Substitutions in an antibody Fv modelled against a Bacteroidota N-acetyltransferase

The surface covered by the binder lies on an N-acetyltransferase from Bacteroidota, whose sequence here may be one domain of a larger protein. It spans several strands, a neighbouring helix, nearby loops and the C-terminal tail. All structures and outcomes were computed, so statements about binding describe the predicted quality of an interface and were never tested by experiment.

Target sequence: MKEAFNDIPLRNNKADNRFEMTFENYVSFIEYDQAGDTVSLLHTEVDPALEGKGVGTALVEKVLTEIEKREGKLIPLCPFVVAYIKRHPEWERLIVA

Starting Fv, heavy and light chains: VH: QVQLQESGPGLVAPSQSLSITCTVSGFSLTKYFVNWVRQPPGKGLEWLGMITPIGTTYYNSALKSRLSISKDNSKSQVFLKMNSLHTDDTARYYCARSVLLLFDYWGQGTTVTVSS VL: DIVLTQSPASLSASVGETVTITCRASGNIDDSVAWYQQKQGKSPQLLVYYNDDLEDGVPSRFSGSGSGTQYSLKINSLQPDDFGSYYCQHMYYYATFGGGTKLEIK

Residues are numbered sequentially along each chain, without an antibody numbering scheme. Binder residues are marked heavy or light, and all others belong to the target. Each step was made on the parent, meaning the best design so far, and compared with it. The first parent was the starting Fv, which could not be placed on the target with confidence.

Step 1. Heavy L101→P replaced a leucine in CDR-H3 whose contacts were unknown, since the parent had no reliable pose. The variant ranked lower and was dropped. Its placement was also uncertain. Proline restricts the backbone and removes an amide hydrogen, which may have suited the loop poorly, but there were no dependable contacts to support that explanation.

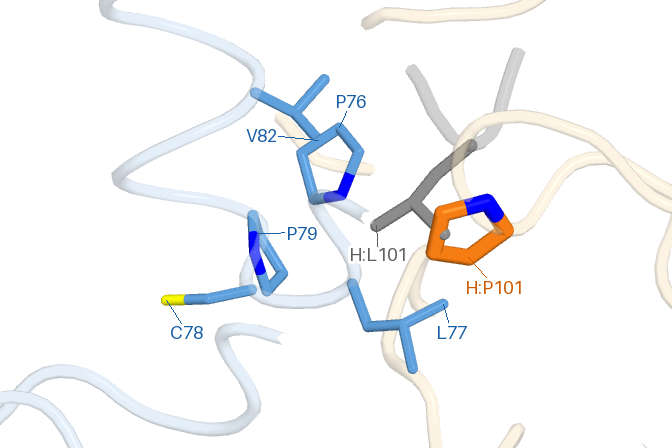
Heavy L101→P near target P76, L77, C78, P79 and V82, with the old side chain in gray, the new one in orange and the target residues in blue. Each close-up shows one of several predicted models, with close polar atoms joined by dashes; the discussion ignores those that don't recur across predictions.

Step 2. Heavy L101→T was paired with light Y49→E in the framework. Neither old residue had an assignable contact. Together the substitutions were predicted to weaken binding, and the parent stayed. Both traded a large, mostly nonpolar side chain for a more polar one, but the pose remained unresolved and the cost could not be pinned on either.

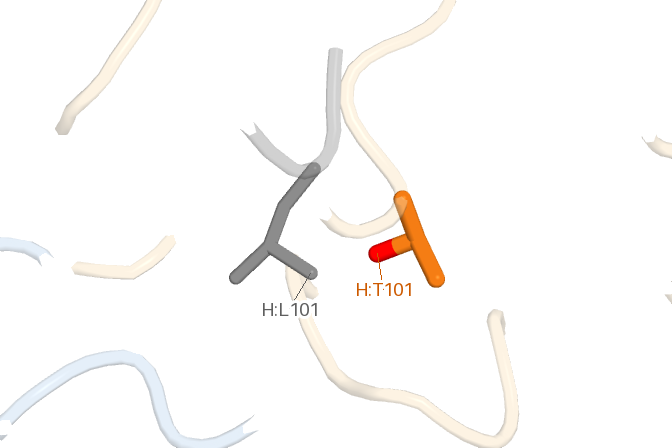
Heavy L101→T, with the old binder laid onto the new pose and no target residue near enough to draw.

Step 3. Heavy L101→Y put an aromatic ring in place of the same leucine, still without known partners. This was predicted to be deleterious and was not kept. No trustworthy pose emerged. Proline and tyrosine had now each fared worse on their own, as had threonine in a pair, suggesting that the position favored the size and flexible aliphatic shape of leucine.

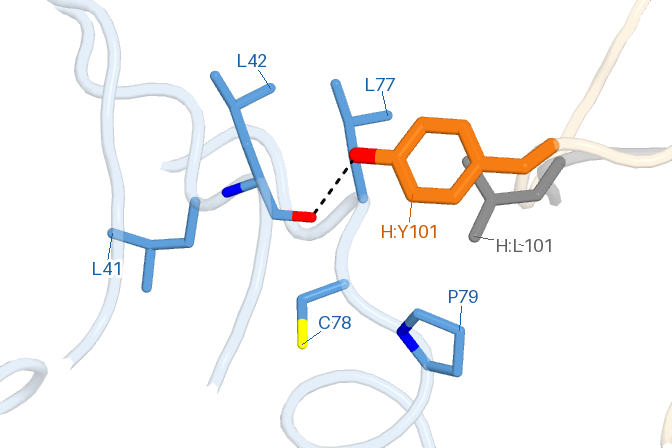
Heavy L101→Y, with the old binder laid onto the new pose, near target L41, L42, L77, C78 and P79.

Step 4. Light S32→D in CDR-L1 and light Y49→K in the framework introduced opposite charges at positions with no established contacts. The pair ranked below the parent and was discarded. The variant could not be placed reliably either, leaving the result unexplained. Both charged replacements of light Y49 had appeared in lower-ranked designs, though neither was tested alone.

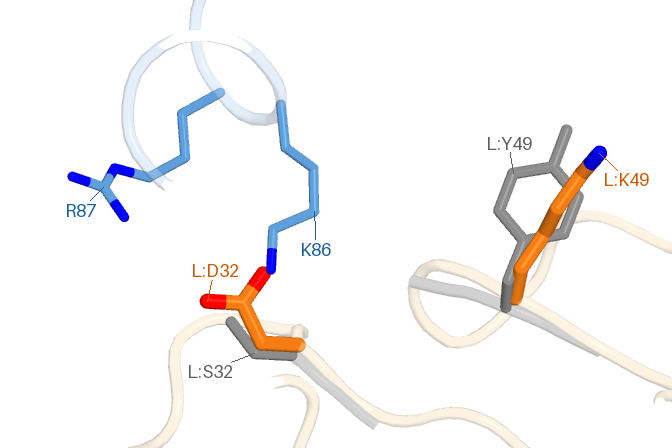
Light S32→D and light Y49→K, with the old binder laid onto the new pose, near target K86 and R87.

Step 5. Heavy Y58→I in CDR-H2 came with heavy L102→V in CDR-H3, and what the old residues touched was again unknown. Predicted binding weakened, so the starting Fv remained the parent. Both new side chains were smaller and beta-branched, and the first gave up a ring and a hydroxyl. With the pose still uncertain, no particular lost interaction could be blamed.

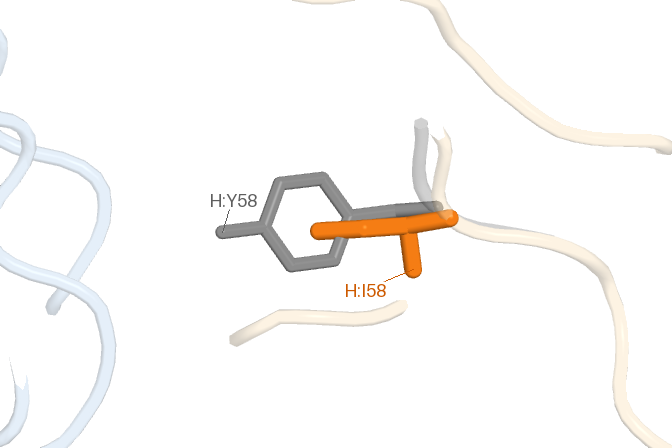
Heavy Y58→I, with the old binder laid onto the new pose and no target residue within drawing range.

Step 6. Heavy T56→S in CDR-H2 and light I29→L in CDR-L1 were conservative substitutions of residues with no defined partners. The variant ranked higher and became the parent. It could now be placed on the target, although neither new residue made a consistent contact. Each substitution removed a beta-branch and may have let its loop settle differently, but the contacts did not explain the gain.

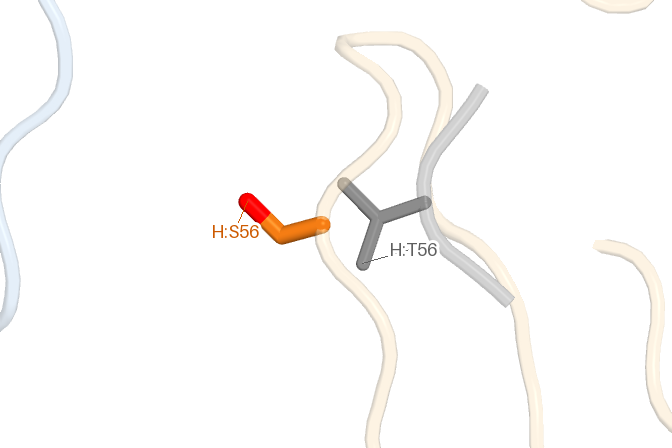
Heavy T56→S, with no target residue close enough to appear.

Step 7. Heavy I54→A in CDR-H2 and heavy L100→V in CDR-H3 shortened hydrophobic side chains. Heavy I54 had rested against T38 and I75 on the target strands, and heavy L100 against V82 in the helix. The pair was predicted to be strongly deleterious and was rejected. The model no longer gave a dependable pose. Loss of nonpolar packing was a plausible cause, although the share of each substitution was unknown.

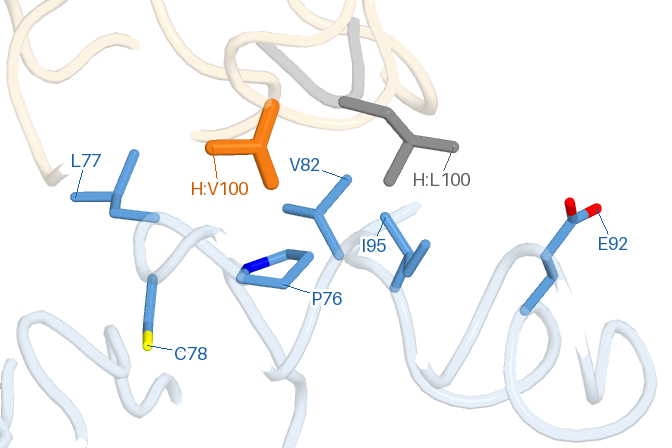
Heavy L100→V among target P76, L77, C78, V82, E92 and I95.

Step 8. Heavy K31→D and heavy F33→H in CDR-H1 were combined with light D30→Y in CDR-L1. Heavy K31 had lain against A97, heavy F33 had covered I75 and L77, and light D30 had only grazed F80. This design ranked far higher, and all three substitutions were carried forward. Heavy D31 kept the A97 contact, heavy H33 only brushed I75 and L77, and light Y30 lay against P79 and F80. Elsewhere, light Y50 shifted from A83 to V82, light H90 met P79, and light Y93 formed a backbone-to-backbone hydrogen bond with L77. The new tyrosine may have suited the nonpolar rings of P79 and F80 and helped seat the light chain, but no variant isolated its contribution.

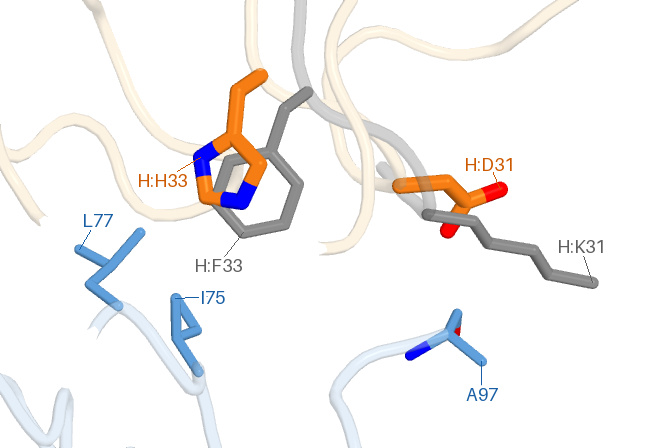
Heavy F33→H and heavy K31→D beside target I75, L77 and A97.

Step 9. Heavy I54→Y enlarged the CDR-H2 residue that sat on T38 and I75. The substitution was predicted to weaken binding greatly, and the parent was retained. The tyrosine still touched T38 but reached V96 in place of I75. A long, rigid ring probably fitted this patch of the strands less well than a compact branched side chain.

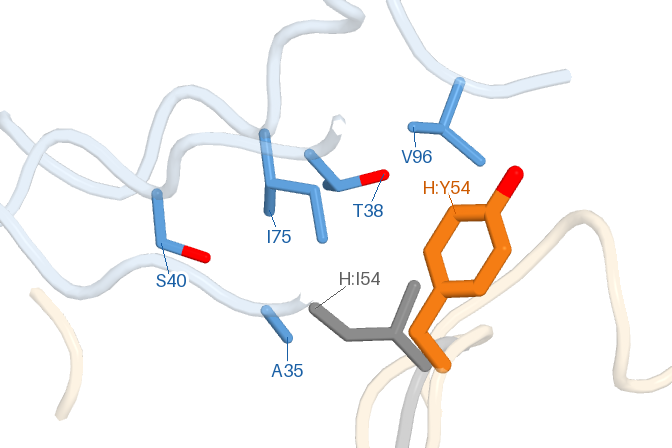
Heavy I54→Y near target A35, T38, S40, I75 and V96.

Step 10. Light Y93→G removed a CDR-L3 side chain that had packed against L42 and L77, at the residue whose backbone was hydrogen-bonded to that of L77. The variant fell far below the parent in rank and was set aside. Glycine made only marginal contact with the leucines, and the hydrogen bond was gone. The side chain had probably both covered nonpolar surface and helped hold the backbone in position for that bond.

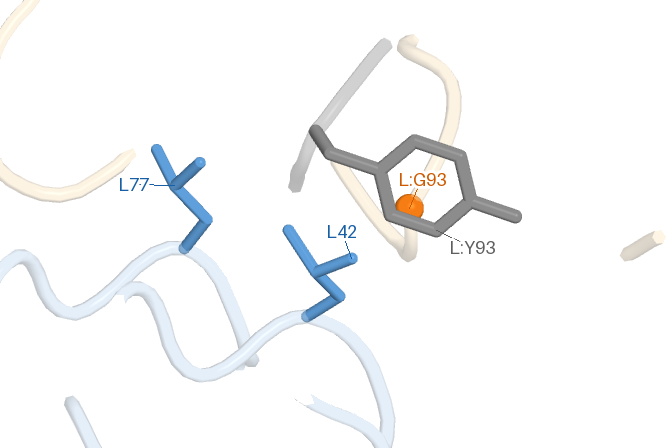
Light Y93→G next to target L42 and L77.

Step 11. Heavy M50→Y replaced a CDR-H2 methionine that leaned on L77. The predicted effect was severely deleterious, so the methionine stayed. The variant lost its well-defined placement. Methionine can bend to fit around a neighbouring leucine, whereas the bulkier tyrosine may have crowded L77 or the surrounding binder loops.

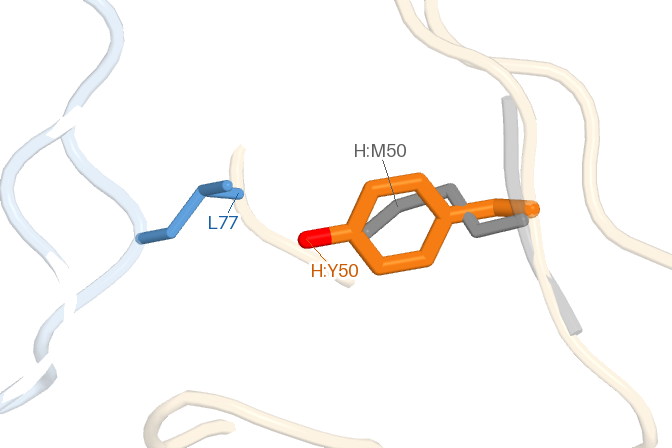
Heavy M50→Y, with the variant laid onto the earlier design's pose, beside target L77.

Step 12. Heavy I54→V trimmed the residue on T38 and I75, while light Y92→D replaced a CDR-L3 tyrosine lying against P79. The pair was predicted to strengthen binding and was adopted. Heavy V54 kept T38 but lost I75 in this model, and light D92 still touched P79. Valine preserved the branched shape missing from the alanine and tyrosine variants, which may be why it was tolerated. The contacts did not reveal which substitution supplied the gain.

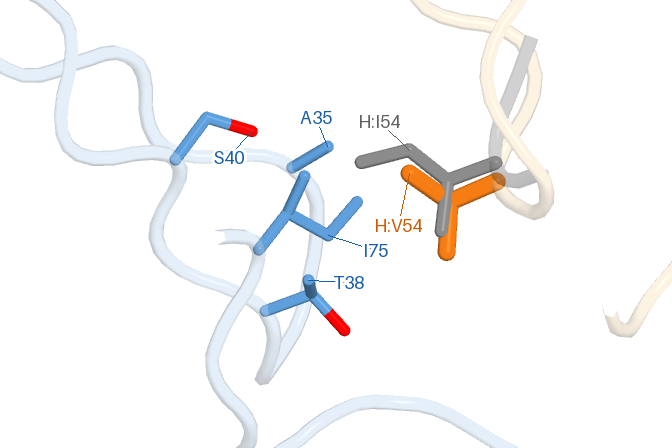
Heavy I54→V near target A35, T38, S40 and I75.

Step 13. Heavy P53→V changed a CDR-H2 proline that contacted V96 in the target's tail. It ranked higher, giving a new parent. Valine kept the V96 contact, and heavy H33 now packed against I75. Releasing the proline's backbone constraint while retaining a small nonpolar side chain may have let the heavy chain settle closer.

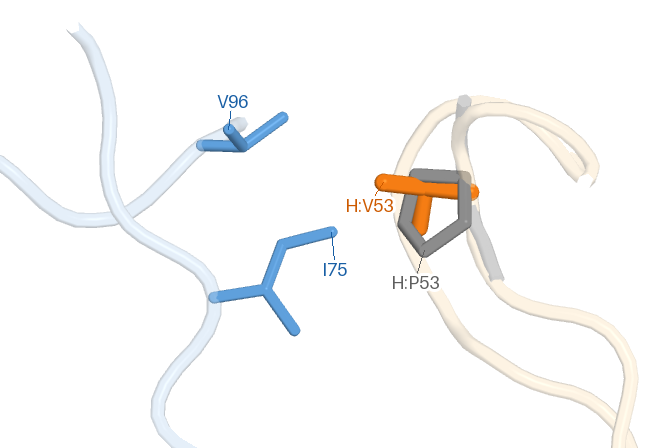
Heavy P53→V beside target I75 and V96.

Step 14. Light D53→E lengthened a CDR-L2 side chain that formed a salt bridge with K86. The substitution was predicted to be neutral, and the parent kept its aspartate. Glutamate made the same salt bridge, presumably because the flexible lysine could accommodate either length.

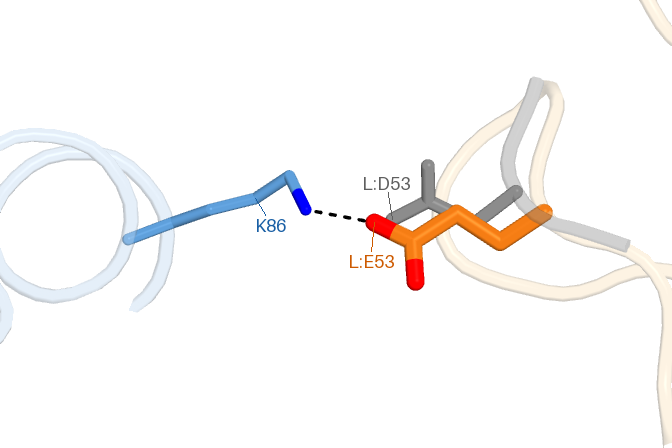
Light D53→E facing target K86.

Step 15. Heavy S98→M placed a longer side chain in CDR-H3, where the serine had made no consistent target contact. This was predicted to be beneficial and was carried forward. Methionine only grazed L77, but the contacts with the tail rearranged. Heavy H33 gained packing against A97 and a hydrogen bond to its backbone, heavy V53 moved from V96 to A97, and heavy D31 lost A97. The benefit was probably indirect, with methionine filling space that helped position the neighbouring loops.

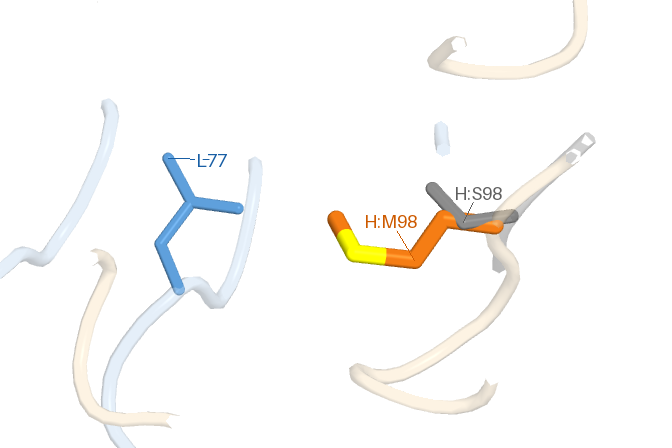
Heavy S98→M near target L77.

Step 16. Light Y30→G was combined with light Y93→K. In the parent, light Y30 packed against F80 and hydrogen-bonded to E51, while light Y93 covered L42 and L77 and bonded to the L77 backbone. The variant ranked about level with the parent and did not replace it. Light G30 made no lasting contact. Light K93 packed against L42, formed a salt bridge with E31, and made backbone-to-backbone hydrogen bonds with L42 and L77, while light D92 gained packing against H43. These additions may have offset the loss of light Y30, although the substitutions were not tested separately.

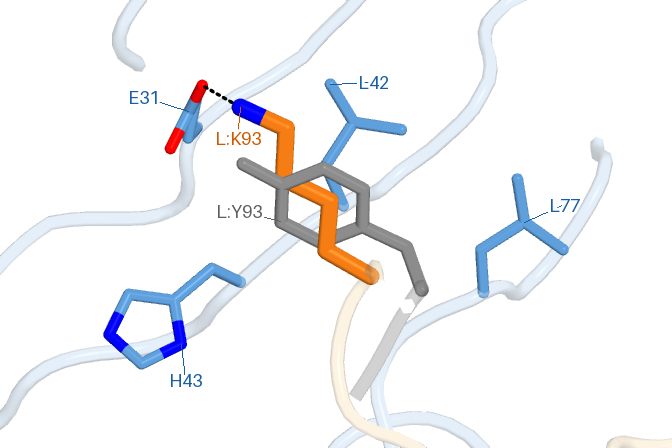
Light Y93→K among target E31, L42, H43 and L77.

The best design overall was the one from step 15, which ranked far above the start and had a confidently predicted interface. It carried heavy K31→D, F33→H, P53→V, I54→V, T56→S and S98→M, with light I29→L, D30→Y and Y92→D.

Final Fv: VH: QVQLQESGPGLVAPSQSLSITCTVSGFSLTDYHVNWVRQPPGKGLEWLGMITVVGSTYYNSALKSRLSISKDNSKSQVFLKMNSLHTDDTARYYCARMVLLLFDYWGQGTTVTVSS VL: DIVLTQSPASLSASVGETVTITCRASGNLYDSVAWYQQKQGKSPQLLVYYNDDLEDGVPSRFSGSGSGTQYSLKINSLQPDDFGSYYCQHMDYYATFGGGTKLEIK

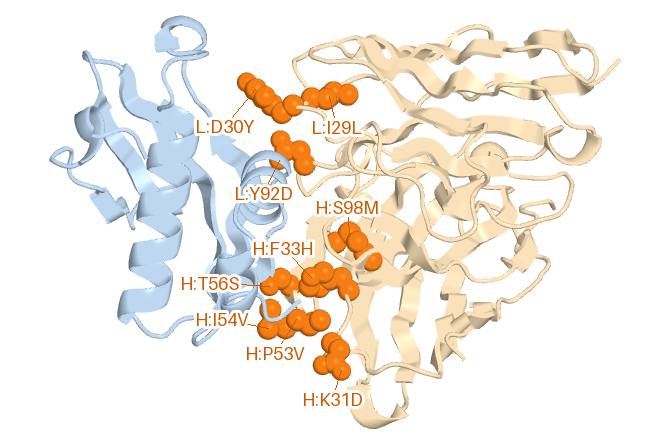
The whole final complex, with the target in pale blue, the binder in pale orange and the side chains that differ from the start as orange spheres.

The predictions favored nonpolar cover for L77, P79 and V82. Heavy L101 touched all three in the final model, and heavy M50 and heavy Y58 also packed against L77, with the latter covering L42 and hydrogen-bonding to D33. Light position 93 did best with a substantial side chain against L42 and its backbone bonded to L77. Tyrosine provided this, as did lysine in a paired substitution.

Along the helix, light S32, H90 and D92 surrounded P79, light Y30 covered F80, and light Y50 lay against V82 and K86. Either acidic residue at light position 53 suited K86, and light D92 and light Y30 added hydrogen bonds to H43 and E51. Toward the strands and tail, the models favored compact branched residues, with heavy V54 on A35, T38 and I75 and heavy V53 on A97. Heavy H33 packed against I75 and bonded to the A97 backbone, probably helped by heavy M98.

The predictions argued against tyrosine at heavy positions 50, 54 and 101, proline at heavy position 101, and glycine at light position 93. They also disfavored shortening heavy I54 to alanine together with heavy L100 to valine, and adding charge at light position 49, though that evidence came only from paired substitutions.